# Fitting a minibinder to an Asp23/Gls24 family protein

The target is an Asp23/Gls24 family envelope stress response protein from Syntrophomonadaceae, possibly a single domain of it. The site combines an exposed strand edge with neighbouring helices and loops.

Target sequence: MHKITDTEIGIIQVSKEVIQTIAGLAAVDCYGLVGMVSQDLQTGISSILGRENVRKGVDVHYTEQGFVIDLYVMMGYGIKIKEVASSVIQKVTYVLRHTAGIPVAAVNVNVKGVKVPGNR

Starting minibinder, 69 residues: DEEEEEEEYDIEIDDKDITLIQFLEQIRELAAKKGPKRRTFRIRYRLDDDYLDLIAEVDADGNLDLFPQ

A model of the two together, with the target as the first chain:
């Protein structure tokens, strides 16, 4: 559980899983992304996550300035990676801060791969 | 907590002008007016075409924990 508010009348806390899910859903439909990914720690292989598991592609860290959100994604072929990453950062930051009301210090995009043209 | 009581409410948050956290503040205020008991609220939170099913637990002191159902 992570503290969101600390007022005279009480504390509101939110689980990491809630934050991960909101951030993952905000990111997954951004243009240029193939999807969110998780990495198998033993093999180092990244796997595209289904929509019901997008939270697994998100790491959340709490700081005094707010939450730091680390996203792990795969980009599409021929995509301008820096422009897509900037758009993802802006979208996820907006949703967390202004739709959910969660204090965000930073959103980072970690590109784990680019889709190669072929059978997919 | 000597005055614990579990109560369940079904509340849907859909297309509102308030944030999720602001809505939780309203739930906490409602729980406080009802008295110092532990209460559980079921919340459906809408994000565009997606829904998150959440649990808000408010303790007797007014502290609220939000987690997945």
């Amino acid at each position: 559980m992570h503290k969101i508010t600390d007022t005279e009348i009480g504390i509101i806390q939110v689980s990491k899983e809630v934050i991960q899910t909101i951030a993952g859903l905000a990111a997954v439909d951004c243009y240029g992304l193939v999807g969110m990914v998780s990495q198998d720690l033993q093999t180092g292989i990244s796997s595209i996550l289904g929509r019901e598991n997008v939270r697994k592609g998100v790491d959340v860290h709490y700081t005094e300035q707010g939450f730091v959100i680390d996203l792990y994604v795969m980009m599409g072929y021929g995509i301008k990676i820096k422009e897509v990453a900037s758009s993802v950062i802006q979208k996820v930051t907006y949703v967390l801060r202004h739709t959910a009301g969660i204090p965000v210090a930073a959103v980072n995009v970690n590109v784990k791969g680019v889709k190669v043209p072929g059978n997919r | 907590d000597e005055e614990e009581e579990e109560e369940e409410y079904d509340i849907e948050i859909d297309d509102k002008d308030i944030t999720l956290i602001q809505f939780l503040e309203q739930i906490r205020e409602l729980a406080a007016k009802k008295g110092p008991k532990r209460r559980t609220f079921r919340i459906r939170y809408r994000l565009d075409d997606d829904y998150l099913d959440l649990i808000a637990e408010v303790d007797a002191d007014g502290n609220l924990d939000l987690f997945p159902q």

All structures and binding changes here are computed predictions, not experimental observations. Each round makes several swaps in the incumbent, the best binder so far, and they carry forward only if the new design replaces it.

## The strand edge and the surfaces beside it

Problem: What happens with I to V at position 11, in the binder's first strand, and P to L at position 68, in its fourth?

Solution: Predicted affinity rises, and this design becomes the incumbent. Position 11 has no stable target contact before or after, while L68 rests against target E17 and V18, as proline does. Leucine may suit the strand's end better, but the unchanged contacts leave the gain unexplained.

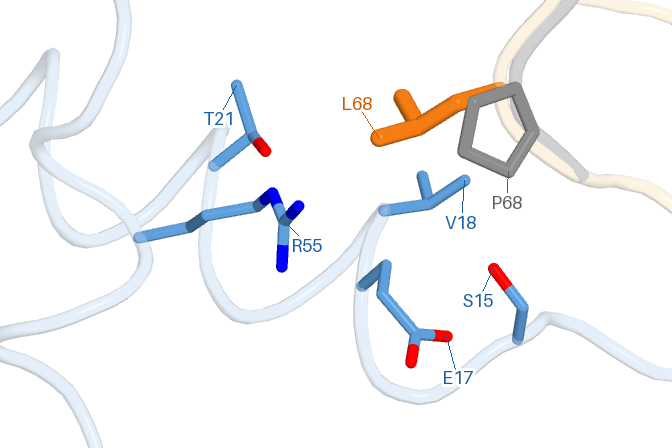
P to L at position 68 near target E17 and V18, with the old side chain gray, the new one orange and target residues blue. Only one of the repeated predictions is pictured each time, with dashes for its possible hydrogen bonds; the discussion ignores those that don't recur across predictions.

Problem: In the binder's helix, what comes of I to T at position 21 and L to W at position 24?

Solution: Predicted affinity falls sharply. Binder T21 hydrogen-bonds to the backbone of target T99 and G101 but gives up isoleucine's packing against I4 and G101. Binder T19 loses contacts too, and W24 simply keeps target I12. The new polar bonds may not repay the lost packing.

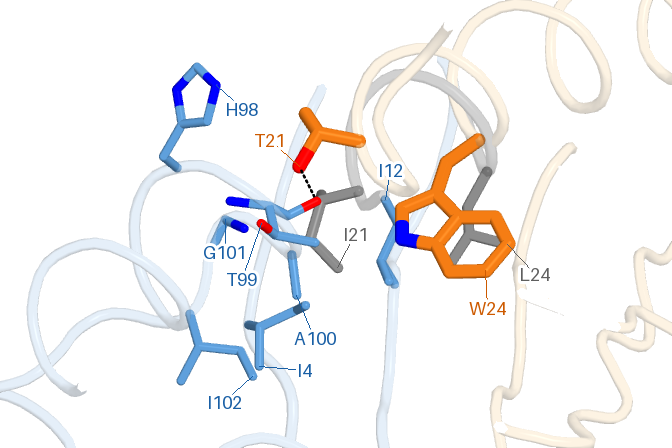
I to T at position 21 and L to W at position 24, with target I4, I12, T99 and G101.

Problem: How do two strand swaps fare, L to W at position 52 and D to S at position 65?

Solution: They are predicted to impair binding greatly. Binder W52 reaches target I22, but binder L47 loses that contact, suggesting that the large ring displaces a neighbour. Binder S65 keeps the hydrogen bond to target Q13 and lets go of M1.

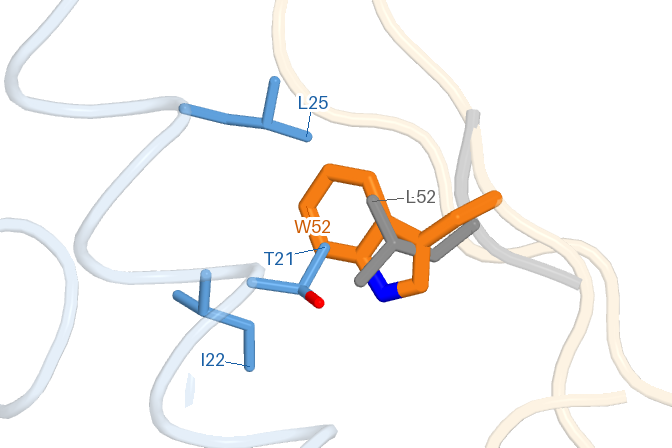
L to W at position 52, with target T21, I22 and L25.

Problem: What about L to I at position 20, in the helix, with L to Y at position 66, in the fourth strand?

Solution: Predicted affinity falls. Binder Y66 keeps its strand pairing, spreads onto target I4, I12, Q13 and V18, and hydrogen-bonds to the A100 backbone. Binder I20, however, loses its backbone bond to target A100, and binder T19 and I21 shed packing. Tyrosine may be crowding the start of the helix.

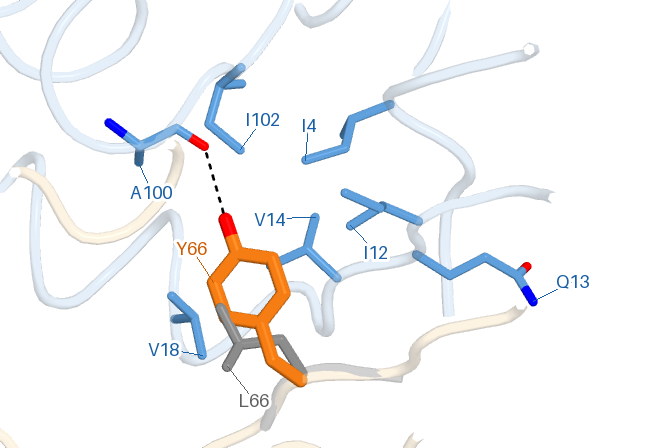
L to Y at position 66, with target I4, I12, V14 and A100.

Problem: What follows from L to W at position 24, L to T at position 47, N to M at position 63 and D to Y at position 65?

Solution: The set is predicted to impair binding severely. The old residues touch both the target's strand (I11, I12, Q13) and its helices (I22, L25, V95). The new complex cannot be modelled reliably, so no particular contact explains the loss.

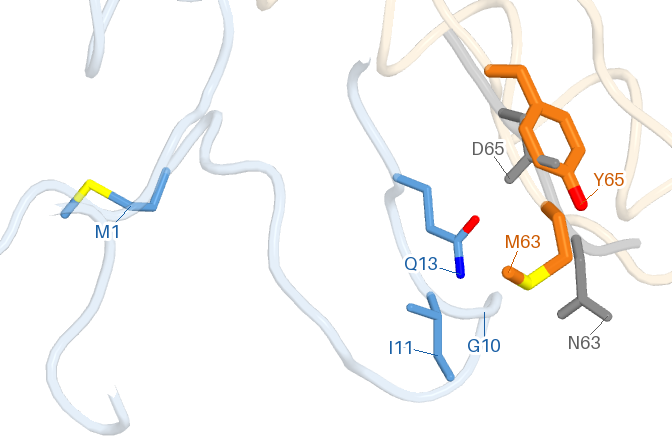
N to M at position 63 and D to Y at position 65, with target M1, I11 and Q13.

## Across the target's helical face

Problem: In the binder's sheet, what is the effect of L to E at position 54 and L to A at position 66?

Solution: Predicted affinity drops. Binder A66 retains backbone bonds to target Q13 and S15 but no longer reaches V14. Binder E54 still meets target V18, now placing a charge against a nonpolar side chain. Either could be costly.

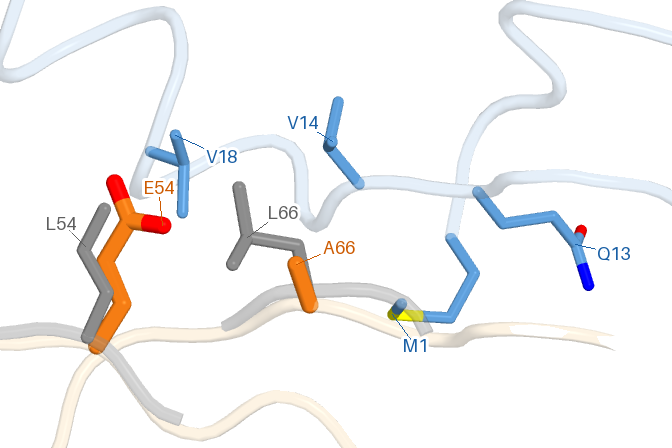
L to A at position 66 and L to E at position 54, with target V14 and V18.

Problem: How does the binder respond to Y to K at position 45, L to F at position 47, F to M at position 67 and L to E at position 68?

Solution: Predicted affinity falls steeply. Binder E68 gains a salt bridge to target R55 and a hydrogen bond to target T21. Binder M67 reaches target M1, and F47 keeps leucine's partners. But binder K45 loses target I22, so the missing aromatic packing may outweigh these additions.

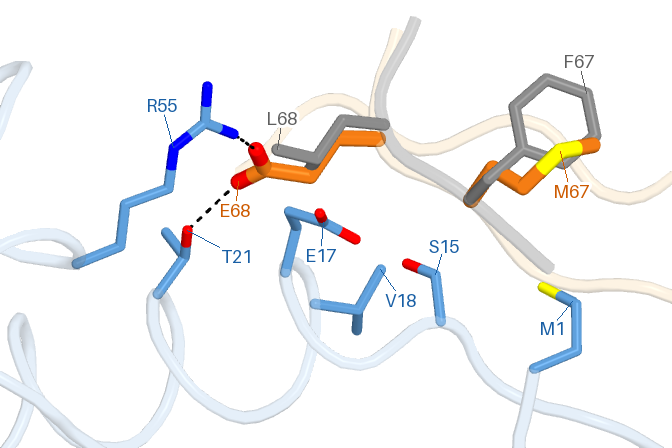
L to E at position 68 and F to M at position 67, with target M1, T21 and R55.

Problem: What do E to L at position 25, in the helix, and L to V at position 68 do together?

Solution: The pair is predicted to impair binding. Binder position 25 still touches target I12, and position 68 still touches target E17 and V18. The shorter valine may fit less snugly, though the contacts show no clear cause.

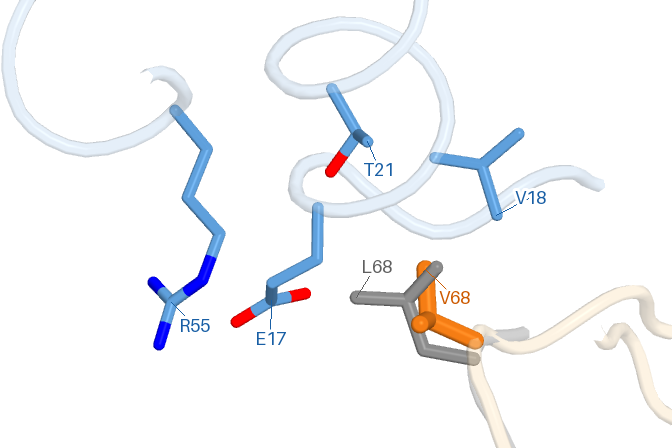
L to V at position 68, with target E17 and V18.

Problem: What results from L to F at position 24, Y to W at position 45, D to E at position 50 and L to F at position 64?

Solution: There is a large fall in predicted affinity. Binder W45 adds target T99, while E50 keeps the salt bridge to target R51 but presses against the like-charged target D29. Both phenylalanines meet target I12, and binder T19 and L20 lose contacts at target A100. The combined bulk may shift the helix.

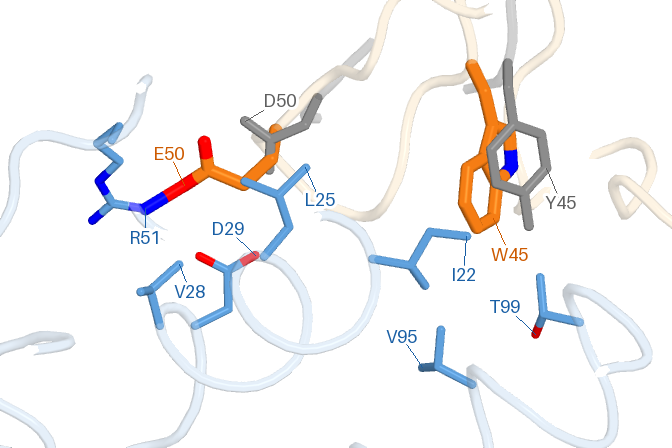
D to E at position 50 and Y to W at position 45, with target I22, D29, R51 and T99.

## Around the binder's helix

Problem: Where do T to S at position 19, I to L at position 21, R to Q at position 28 and Y to W at position 45 lead?

Solution: They are predicted to improve binding, and all four enter the incumbent. Binder Q28 keeps a hydrogen bond to target T7 and bonds to the backbone of I11 instead of G10, while binder E29 and A32 settle against target I9. Binder W45 spans target I22, T99 and A100, perhaps compensating as S19 withdraws and L21 loses target I4. No swap can take sole credit, and W45 also appears in the previous, losing round.

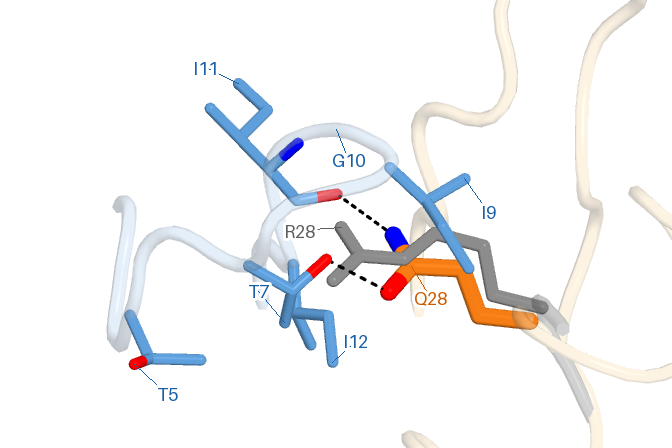
R to Q at position 28, with target T7, I9, I11 and I12.

Problem: Within the helix, how do L to F at position 20 and E to D at position 25 fare?

Solution: Predicted affinity declines. Binder F20 preserves leucine's contacts with target T99 and A100, and D25 comes to rest on target T7. These contacts do not account for the result.

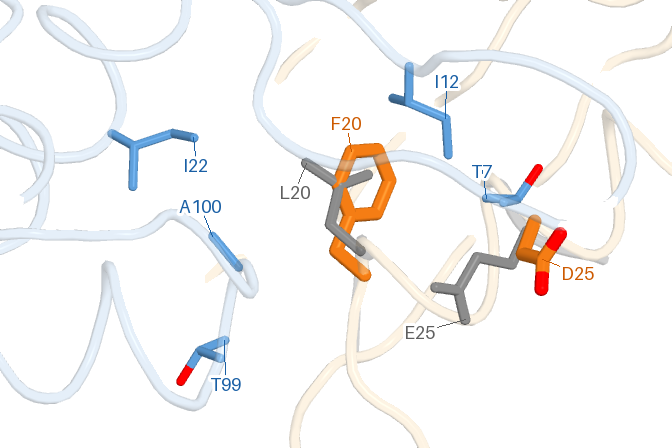
L to F at position 20 and E to D at position 25, with target T7, T99 and A100.

Problem: What happens with L to N at position 21 and W to V at position 45?

Solution: These swaps are predicted to impair binding heavily. Binder V45 holds none of tryptophan's contacts, and binder L47 loses target V95. Binder N21 moves its backbone bond from target A100 to T99. A gap left by the ring, together with a more polar helix, plausibly weakens this hydrophobic patch.

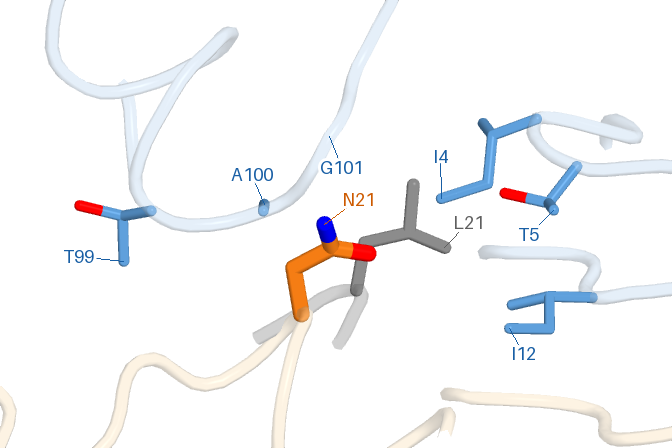
L to N at position 21, with target T99, A100 and G101.

Problem: And L to Q at position 21 with Q to Y at position 28?

Solution: Predicted affinity plunges. Binder Y28 loses target T7 and I12, binder E29 and A32 leave target I9, and Q21 shifts its backbone bond to target T99. The ring may prop the helix away from the target, although the polar residue at 21 could also be responsible.

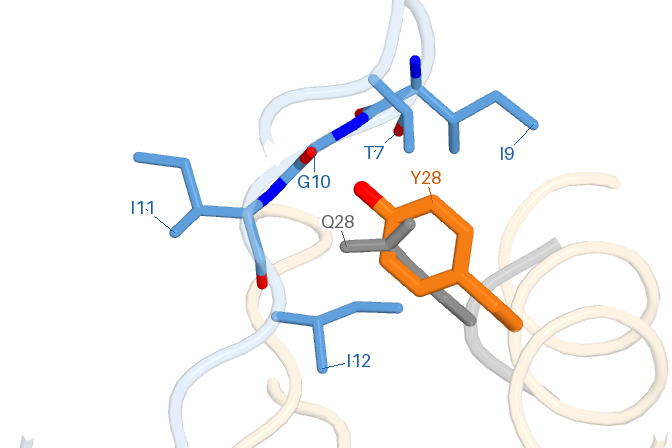
Q to Y at position 28, with target T7, I9, G10 and I12.

## Where helix and sheet share the site

Problem: What comes of L to V at position 24, Q to M at position 28, L to I at position 54 and L to M at position 64?

Solution: This round is predicted to impair binding. Binder M28 cannot make glutamine's side-chain hydrogen bonds, and V24 and I54 only graze target I12 and V18, respectively. Binder M64 maintains the strand pairing, so lost bonds and looser packing are the likelier causes.

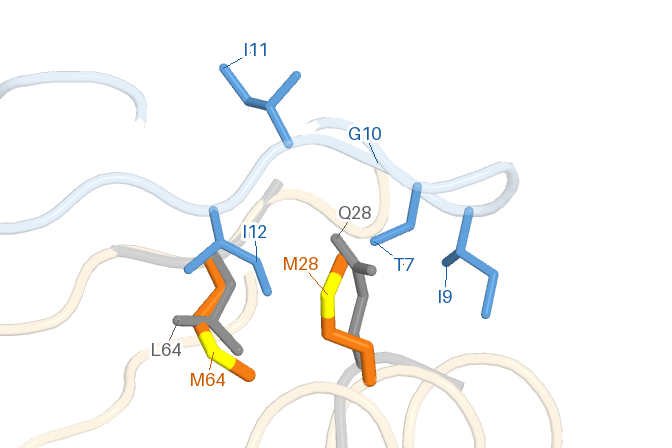
Q to M at position 28 and L to M at position 64, with target T7, I11 and I12.

Problem: Along the fourth strand, what about L to N at position 64, L to I at position 66, F to M at position 67 and L to K at position 68?

Solution: Predicted affinity falls a long way. The strand's backbone bonds survive, but binder N64 sets a polar group against target I12. Binder K68 leaves target E17 and V18 and sits near the positive target R55. Poorer hydrophobic contact and charge repulsion may both contribute.

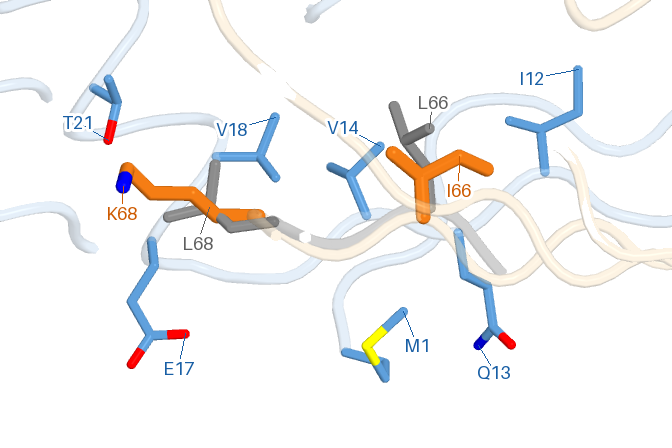
L to I at position 66 and L to K at position 68, with target V14, E17, V18 and T21.

Problem: What is the effect of L to I at position 20, E to R at position 25, L to Y at position 47 and F to M at position 67?

Solution: Predicted affinity goes down. Binder I20 and R25 change little at the interface, while Y47 adds target A26 and M67 adds target M1. Elsewhere, binder W45 loses target A100 and binder D50 loses target L25, hinting that tyrosine nudges its neighbours aside.

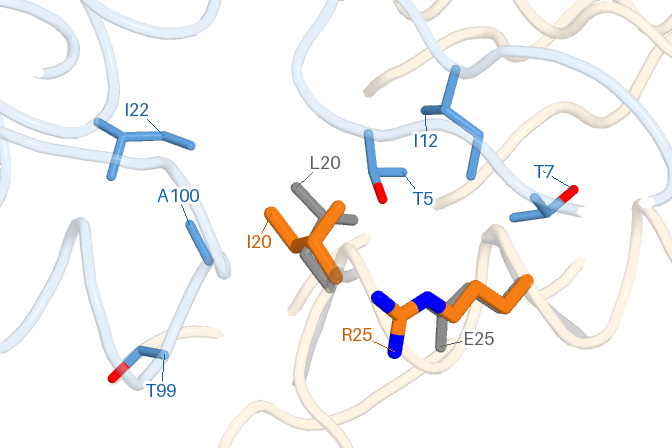
L to I at position 20 and E to R at position 25, with target T7, I12, T99 and A100.

Problem: How do L to F at position 20, L to M at position 21, W to L at position 45 and L to I at position 68 turn out?

Solution: They are predicted to impair binding substantially. Binder M21 reaches target I4 and I12, and I68 keeps its partners. Yet positions 20 and 21 lose their backbone bonds to target T99 and A100, and L45 merely brushes target I22 and T99. The hold on that helix end probably loosens.

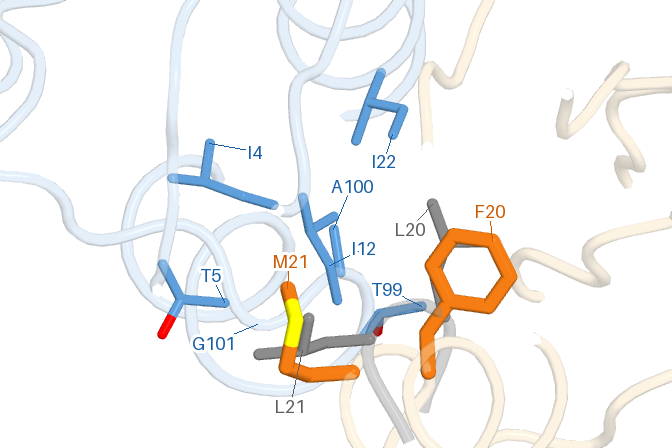
L to M at position 21 and L to F at position 20, with target I4, I12, T99 and A100.

## What this target wants from a binder

The best design comes from the tenth round and carries V11, S19, L21, Q28, W45 and L68. Its interface is modelled with confidence, and its predicted affinity is far above that of the start.

Final sequence: DEEEEEEEYDVEIDDKDISLLQFLEQIQELAAKKGPKRRTFRIRWRLDDDYLDLIAEVDADGNLDLFLQ

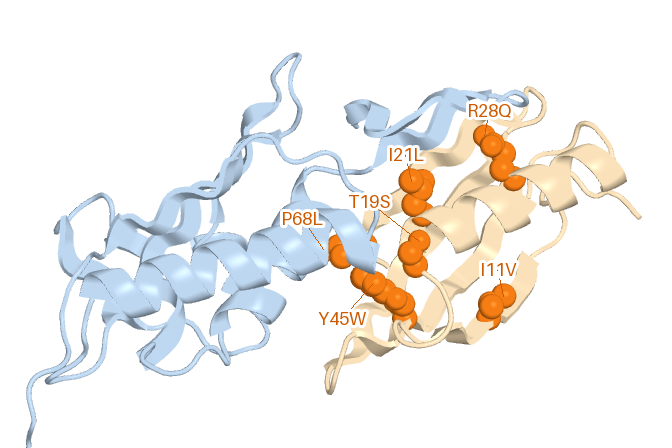
The final complex, with the target pale blue, the binder pale orange and side chains that differ from the start as orange spheres.

Because swaps always come in groups, preferences at single positions are inferences. The predictions favor a binder strand whose positions 64 and 66 pair with the backbone of target I11, Q13 and S15. Leucines at binder positions 24, 52, 54, 64, 66 and 68 cover the largely nonpolar surface formed by target I12, V14, V18, T21 and L25. At the rim, binder D50 forms a salt bridge with target R51.

Around target T99 and A100, they favor backbone bonds from binder positions 20 and 21, with leucine at 20 and leucine or isoleucine at 21. A large aromatic at binder position 45 links this patch to target I22, with binder L47 alongside on target V95. Binder position 28 appears to suit a flexible polar side chain, such as glutamine, that bonds to target T7 and the nearby backbone.

The predictions disfavor designs that remove the ring at 45, put polar residues at 21, 54 or 64, or place a charge at 68. Designs with aromatics in place of the interface leucines also fare worse, even when they add contacts.